# Fitting a nanobody to a DUF357 protein

Tryptophan, the largest of the standard amino acids, appears three times in one mostly helical patch of our target, a DUF357 domain-containing protein from a Candidatus Aenigmatarchaeota archaeon.

Target sequence: MSTEEKLREEIKKWMKRLEEAVEKTRALNNKGGEFLANIKAYQSDSLHFYQKGDLIRSFEALIWAWAYLEIGKDIGILG

Starting nanobody, numbered sequentially like the target: QVQLVESGGGLVQTGDSLRLSCAASGRTFGIMIMGWFRQAPGKERELVAAISWIGGSTYYADFAKGRFTISRDNAKNMLYLRMSSLKPEDTAVYYCAAFSIQRLGNYLGFKLYWGQGTQVTVSS

Computed backbone of the complex, before any changes:
């Protein structure tokens, strides 16, 4: 498997794990709602870049989405 | 483990500028994003600005746009926040945060690290 193919598989794996985590996540206040909207926007961006073959930007968008999710949970605005 | 130490806070007047610094140490290889948060008395901790370690892209909260600049020095593992045109409503404890990928047993996972905070007080 090429390095590019390995990166594609890693991105798909992390995208799936993020989708599952987001399904279990609820906004606990208005700021949490803003975070959740940003998470979903970054999920869309990641898929967009993935489909265009821009794996670096796809991965970056995915990391931003995960960061919003983990931060939101840690500061108590997502549950 | 990652350790974060903020500095540069203090008492300033409305309209002043101030630069906050955050030194990251320890196992910094996995840092993906760093950011600044703030918490005013009786309020929730809120995101101020963040910067991607990989791509250099930035995020700013609406209240920070045009007044605050986040930057980094990857070689020194330093994160900065330059704040200008400060207002009394910017009074808060400012925290550095690092979002890191790291090994968790046989898997890779994410971990969030926080600094101890530095106080910024803006008088009218």
């Amino acid at each position: 498997m090429s390095t590019e193919e390995k990166l594609r598989e890693e991105i798909k794996k992390w995208m799936k794990r993020l989708e599952e985590a987001v399904e279990k996540t609820r906004a606990l206040n208005n700021k949490g709602g803003e975070f959740l909207a940003n998470i979903k926007a970054y999920q869309s961006d990641s898929l967009h870049f993935y489909q265009k073959g821009d794996l670096i930007r796809s991965f970056e968008a995915l990391i931003w989405a995960w960061a919003y999710l983990e931060i939101g949970k840690d500061i108590g605005i997502l549950g | 483990q990652v350790q974060l130490v903020e500095s540069g806070g203090g008492l300033v007047q409305t309209g002043d500028s101030l630069r906050l610094s955050c030194a990251a140490s320890g196992r910094t290889f996995g840092i993906m994003i760093m950011g600044w948060f703030r918490q005013a008395p009786g309020k929730e901790r809120e995101l101020v600005a963040a910067i991607s370690w990989i791509g250099g892209s930035t995020y700013y909260a609406d209240f920070a746009k045009g007044r605050f600049t986040i930057s980094r020095d990857n070689a020194k593992n330093m994160l900065y926040l330059r704040m200008s045109s400060l207002k009394p409503e910017d009074t808060a404890v400012y925290y550095c945060a690092a979002f890191s990928i790291q090994r968790l047993g046989n898997y890779l996972g994410f971990k969030l690290y926080w600094g101890q905070g530095t106080q910024v007080t803006v008088s009218s």

Every structure and outcome here comes from a model's assessment of the interface, and nothing has been measured. Each mutant is built on the best sequence so far, the working design, and compared with it. The starting nanobody has no reliably predicted position on the target.

## 1. What do G56S and F99D do together?

Predicted affinity falls. The substitutions add a serine to the binding loop CDR2 and replace a ring in CDR3 with an acid. Neither version docks convincingly, so contacts cannot explain the loss, and neither substitution can be singled out.

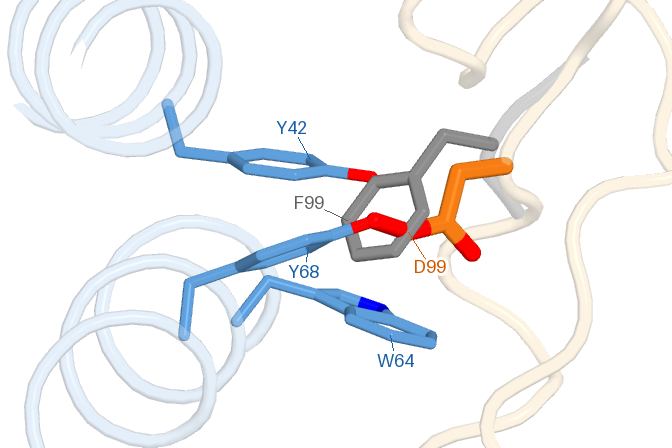
F99D near target Tyr42, Trp64 and Tyr68, with the old binder laid onto the new pose (old side chain gray, new one orange, target residues blue). In every panel, a dashed line is a polar contact in that particular model; a bond that most other predictions lack is treated as absent in the text.

## 2. How does F99W fare?

It underperforms in silico. With a larger ring in CDR3, the nanobody's placement is still too uncertain to interpret. The starting sequence remains the working design.

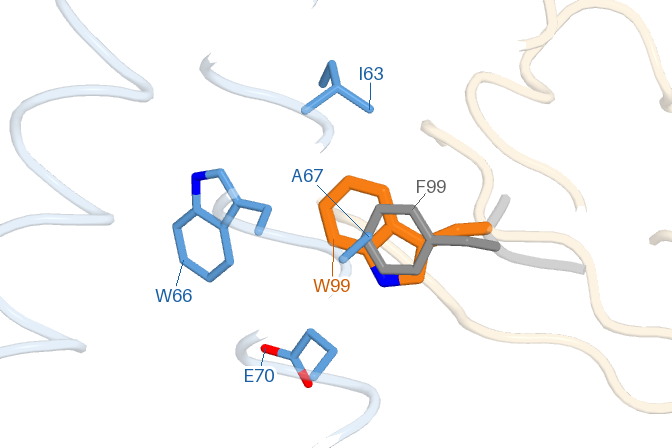
F99W beside target Ile63, Trp66, Ala67 and Glu70.

## 3. What happens with L108E?

Predicted affinity rises, and this mutant becomes the working design. There is now a credible pose, in which CDR3's Glu108 forms a salt bridge with target Lys13 and rests against Trp14. That charge pairing plausibly outweighs repulsion from the target's nearby Glu10.

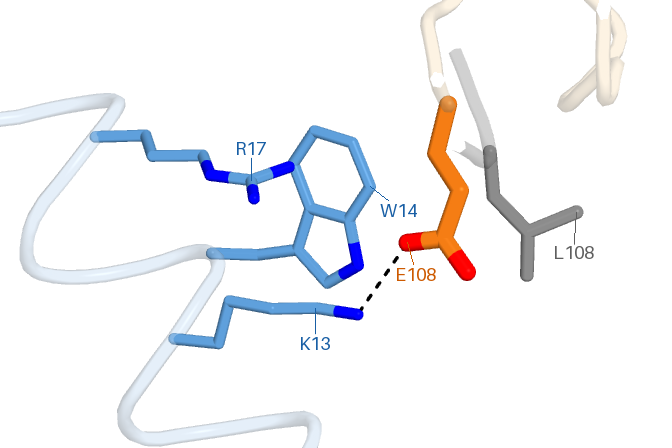
L108E with target Lys13, Trp14 and Arg17.

## 4. What does F110L change?

It is expected to reduce affinity, so Phe110 stays. This CDR3 ring lies against target Trp14, Ile63 and Trp66, whereas the leucine mutant has no dependable pose. A flat aromatic face may suit those tryptophans better than a smaller, branched chain.

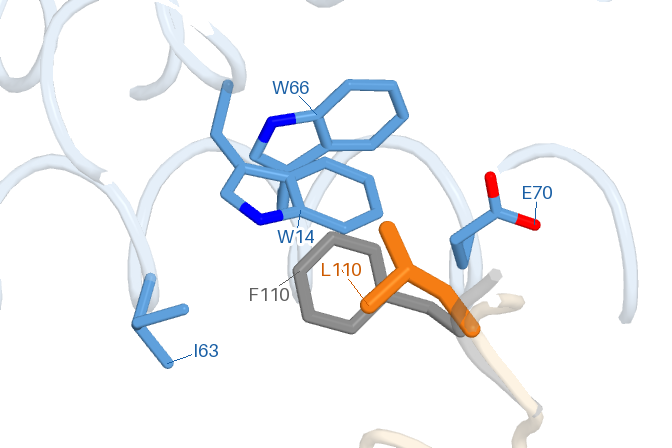
F110L among target Trp14, Ile63, Trp66 and Glu70.

## 5. What is the effect of S57W?

The result is a predicted loss, and the substitution is dropped. Ser57 in CDR2 hydrogen-bonds to target Trp64, but with tryptophan in its place the docking becomes uncertain. The new ring may simply be too bulky.

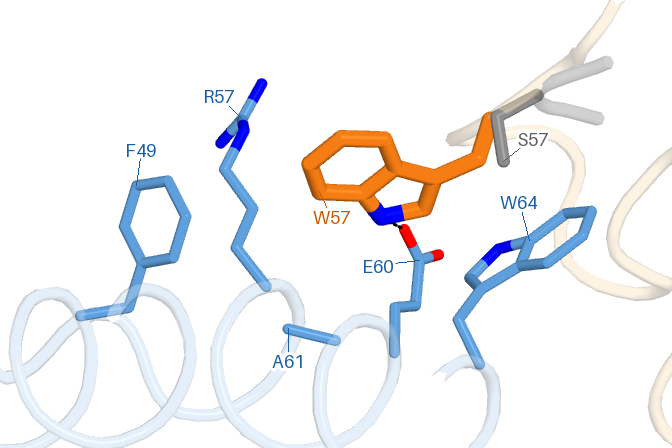
S57W near target Phe49, Arg57, Glu60 and Trp64.

## 6. How do E108H and F110M work as a pair?

Together they are predicted to diminish binding, and neither is kept. They remove both the acid that pairs with target Lys13 and the ring that meets Trp14, Ile63 and Trp66. The model no longer settles on a pose, and either substitution could be responsible.

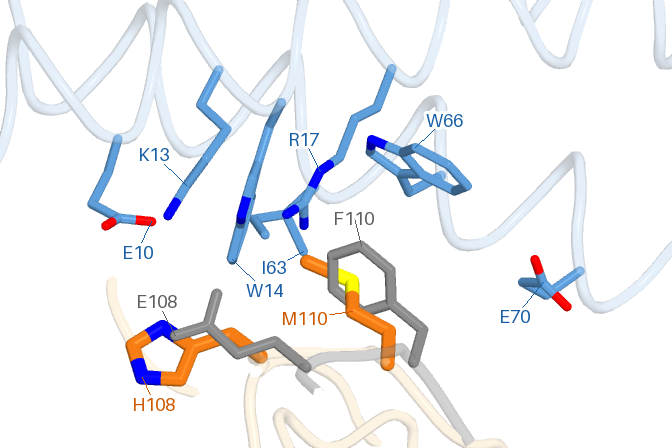
E108H and F110M with target residues including Lys13, Trp14, Arg17 and Trp66.

## 7. What comes of combining S57T and G109R?

A predicted gain follows, and both join the working design. In CDR2, Thr57 hydrogen-bonds to target Glu60, where serine bonded to Trp64. In CDR3, Arg109 only grazes target Trp14, as glycine did. Elsewhere, binder Arg103 gains a salt bridge with target Glu10. The new polar contacts may help, but neither substitution can take the credit alone.

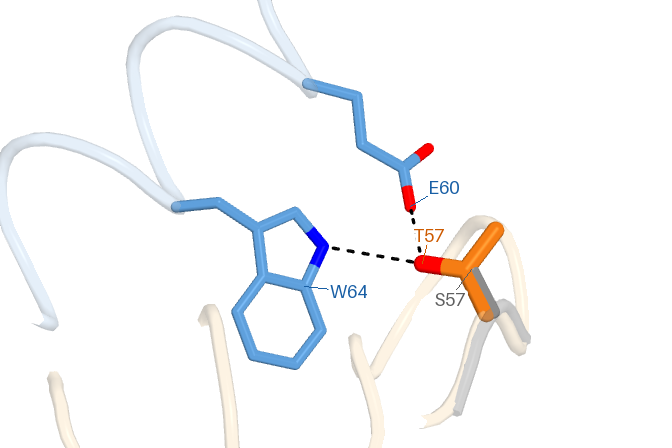
S57T beside target Glu60 and Trp64.

## 8. Where does F110N lead?

Predicted affinity falls, and phenylalanine is retained. Asn110 leans on target Glu70 in place of the ring's partners, Trp14, Ile63 and Trp66. Taken with the leucine result, this suggests that the patch prefers a broad, nonpolar ring.

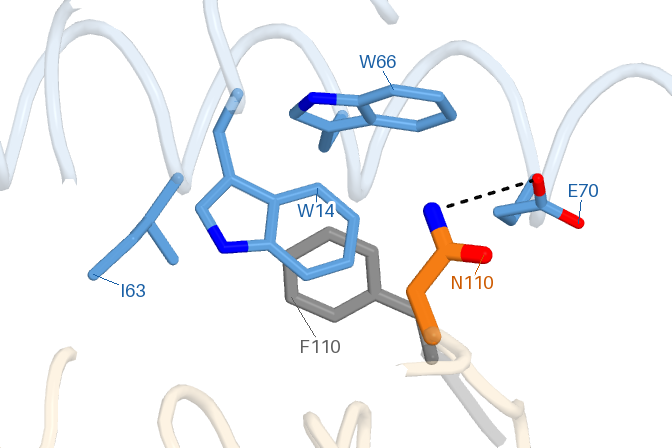
F110N with target Trp14, Ile63, Trp66 and Glu70.

## 9. What about F99L?

This mutant outperforms in silico and is carried forward. Phe99 touched target Ile63, Trp66, Ala67 and Glu70, while leucine keeps only Ala67 and Glu70. Binder Glu108 now lies against target Arg17 and is no longer close to Glu10, although binder Phe110 loses contact with target Ile63.

A leaner side chain may let CDR3 settle more comfortably, which would also fit tryptophan's poor showing here. Touching more of the target is not always an advantage.

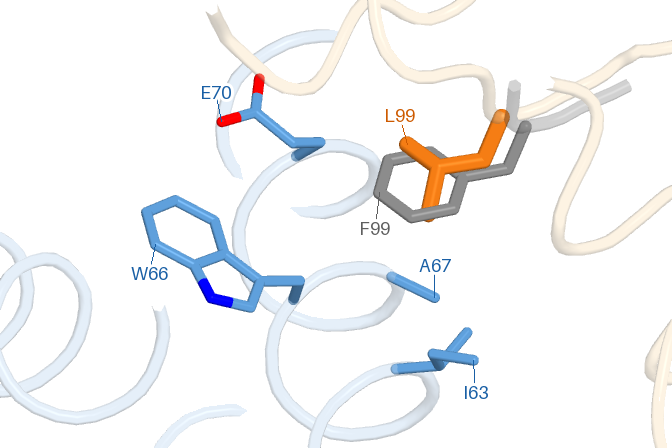
F99L against target Ile63, Trp66, Ala67 and Glu70.

## 10. How does M32Y compare?

It is expected to enhance affinity and enters the working design. Methionine in CDR1 reached only target Ile63, and tyrosine adds Phe59, plausibly through favorable contact between rings. The binder's framework gains contacts too, with Arg45 meeting target Ile75 and Trp114 meeting target Asp74.

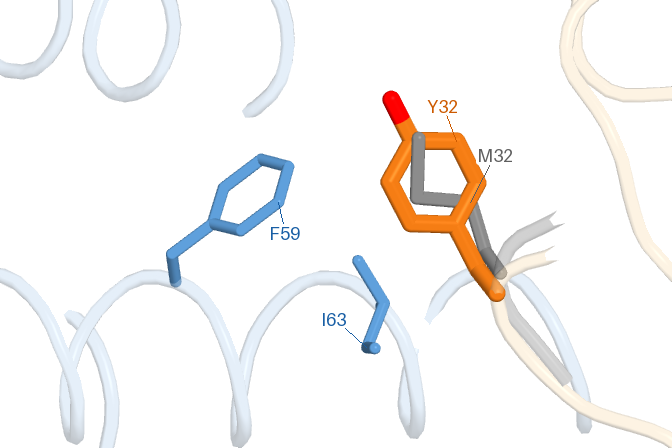
M32Y next to target Phe59 and Ile63.

## 11. What does I33S do?

Predicted affinity falls sharply, so Ile33 stays. This CDR1 isoleucine nestles against target Ile63 and Trp64, whereas serine merely brushes Ala67. A small polar group probably leaves that hydrophobic surface poorly covered.

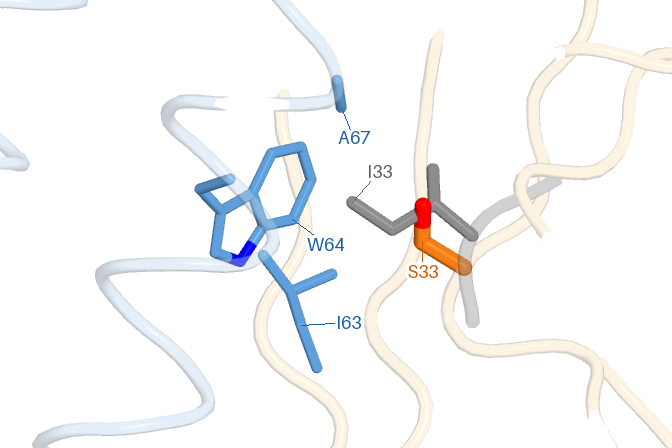
I33S with target Ile63, Trp64 and Ala67.

## 12. Does S52N make a difference?

It underperforms in silico and is set aside. Ser52 in CDR2 hydrogen-bonds to target Glu60 and sits against Trp64, but asparagine hardly engages either. Binder Thr57, which by now also bonds to target Trp64, loses that link. The longer amide seems a poor geometric match for this spot.

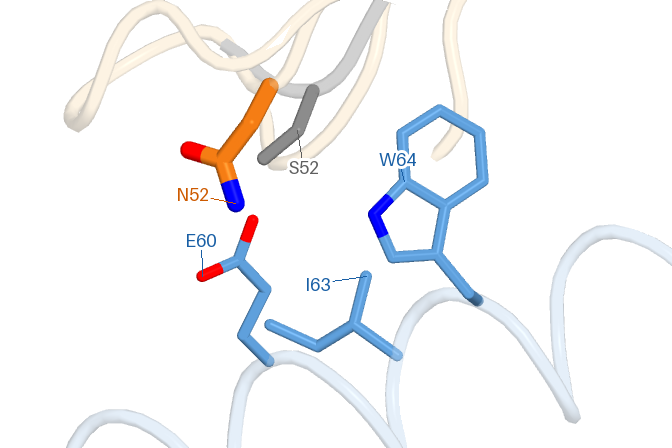
S52N near target Glu60, Ile63 and Trp64.

## 13. What follows from I101N?

It is predicted to diminish binding, and isoleucine is kept. Ile101 in CDR3 presses on target Trp14, which asparagine only skims. The effect spreads to binder Glu108, which trades its current salt bridge and packing with target Arg17 for a backbone hydrogen bond and is again near Glu10. Isoleucine may therefore help position the loop.

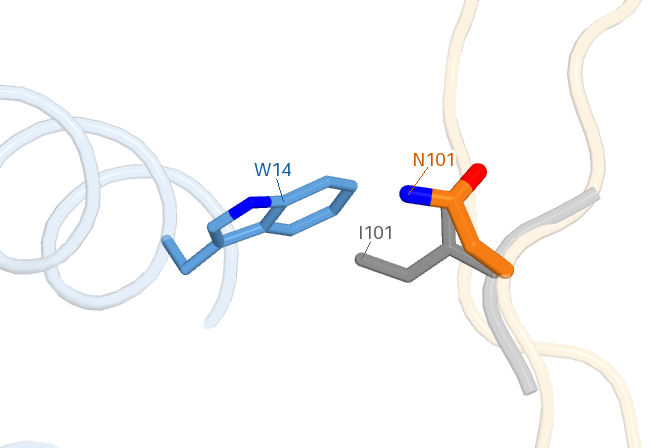
I101N beside target Trp14.

## 14. How does E108T turn out?

The predicted loss is large, and Glu108 remains. Glutamate forms salt bridges with target Lys13 and Arg17 while lying along Trp14 and Arg17. Threonine, shorter and neutral, manages only a backbone hydrogen bond to Arg17. Binder Glu44 gains a hydrogen bond to target Asn29, and binder Leu99 reaches target Trp66, but these apparently cannot replace what is lost.

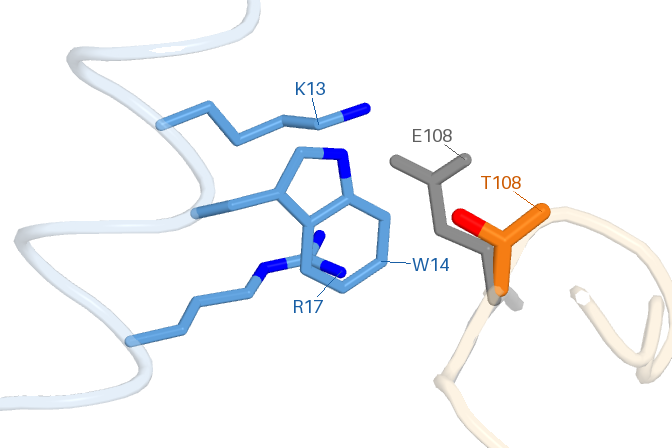
E108T with target Lys13, Trp14 and Arg17.

## 15. What is the result of I101E?

It is expected to reduce affinity greatly and is discarded. Isoleucine's contact with target Trp14 disappears, and the new acid lands near target Glu10. Repulsion on top of lost packing could explain why glutamate costs more than asparagine here.

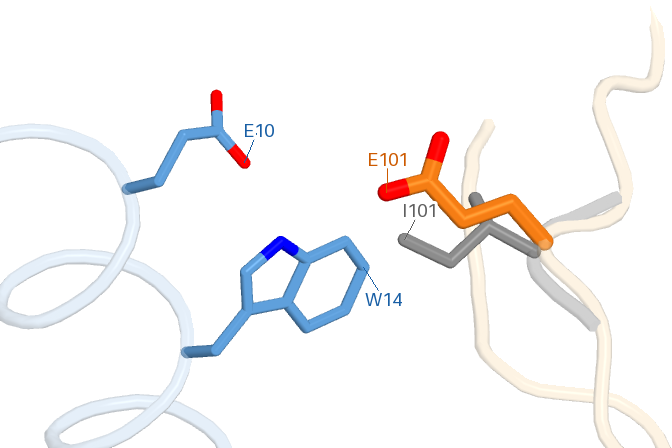
I101E near target Glu10 and Trp14.

## 16. What does Y32R bring?

Predicted affinity falls, leaving Tyr32 in place. Arginine holds on to target Ile63 but misses Phe59, just as methionine did. This strengthens the inference that tyrosine's advantage lies in reaching that ring. In addition, binder Glu108 gains packing with target Lys13, but binder Arg103 brings a like charge close to the same lysine.

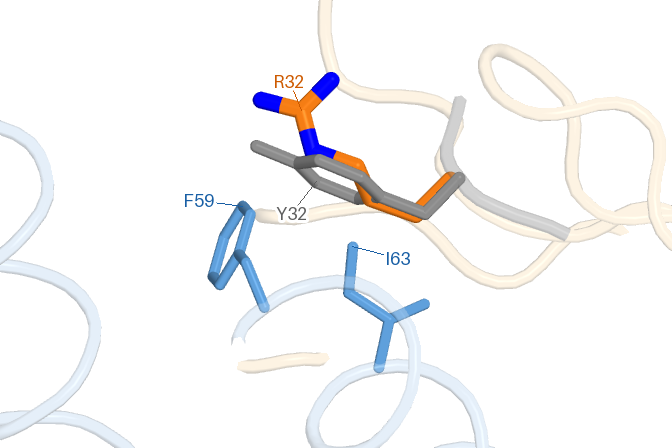
Y32R beside target Phe59 and Ile63.

## 17. How does L99D perform?

It underperforms badly in silico, and leucine stays. Leu99 fits against target Ala67 and Glu70, whereas aspartate makes only glancing contact with them and Trp66. Binder Trp114 also loses its packing on target Asp74. A short acid is probably ill suited to a partly nonpolar surface that already carries a negative charge.

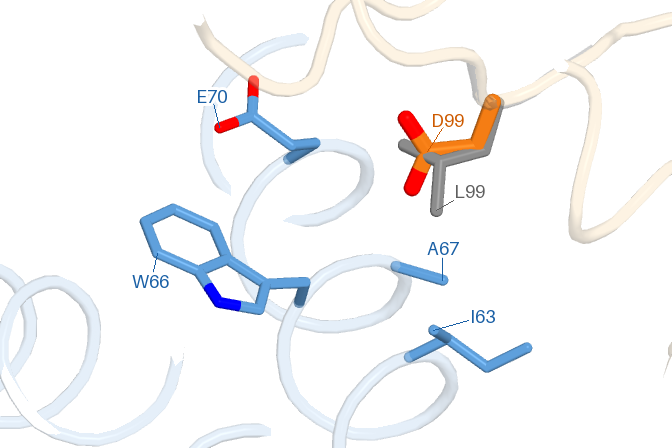
L99D among target Ile63, Trp66, Ala67 and Glu70.

## What does this target want from a binder?

The best design is mutant 10, carrying M32Y, S57T, F99L, L108E and G109R. Its predicted affinity is far above that of the start, and its interface is modelled with confidence.

Final sequence: QVQLVESGGGLVQTGDSLRLSCAASGRTFGIYIMGWFRQAPGKERELVAAISWIGGTTYYADFAKGRFTISRDNAKNMLYLRMSSLKPEDTAVYYCAALSIQRLGNYERFKLYWGQGTQVTVSS

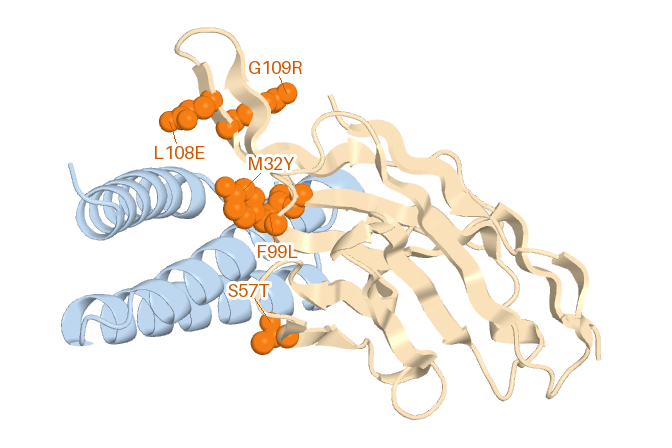
The final complex, with the target pale blue, the binder pale orange and side chains that differ from the start as orange spheres.

The predictions favor nonpolar cover for the target's tryptophans and their neighbors. Binder Ile33 covers target Ile63 and Trp64, and binder Ile101 covers target Trp14. Aromatic rings do best at binder position 110, against target Trp14 and Trp66, and at position 32, against target Phe59 and Ile63. Position 99 prefers a medium-sized leucine to either a ring or an acid.

The favored polar contacts are specific: an acid at binder position 108 for target Lys13 and Arg17, and small hydroxyl side chains at 52 and 57 for target Glu60 and Trp64. Binder Phe37, Arg45, Leu112 and Trp114 also meet the target around Ile71, Asp74 and Ile75, though their importance is untested.

The predictions argue against tryptophan at binder positions 57 and 99, asparagine at 52 and 101, and giving up the rings at 32 and 110. The steepest predicted losses come from shrinking Ile33 to serine, replacing Glu108 with threonine, or putting an acid at 99 or 101, close to the target's own glutamates.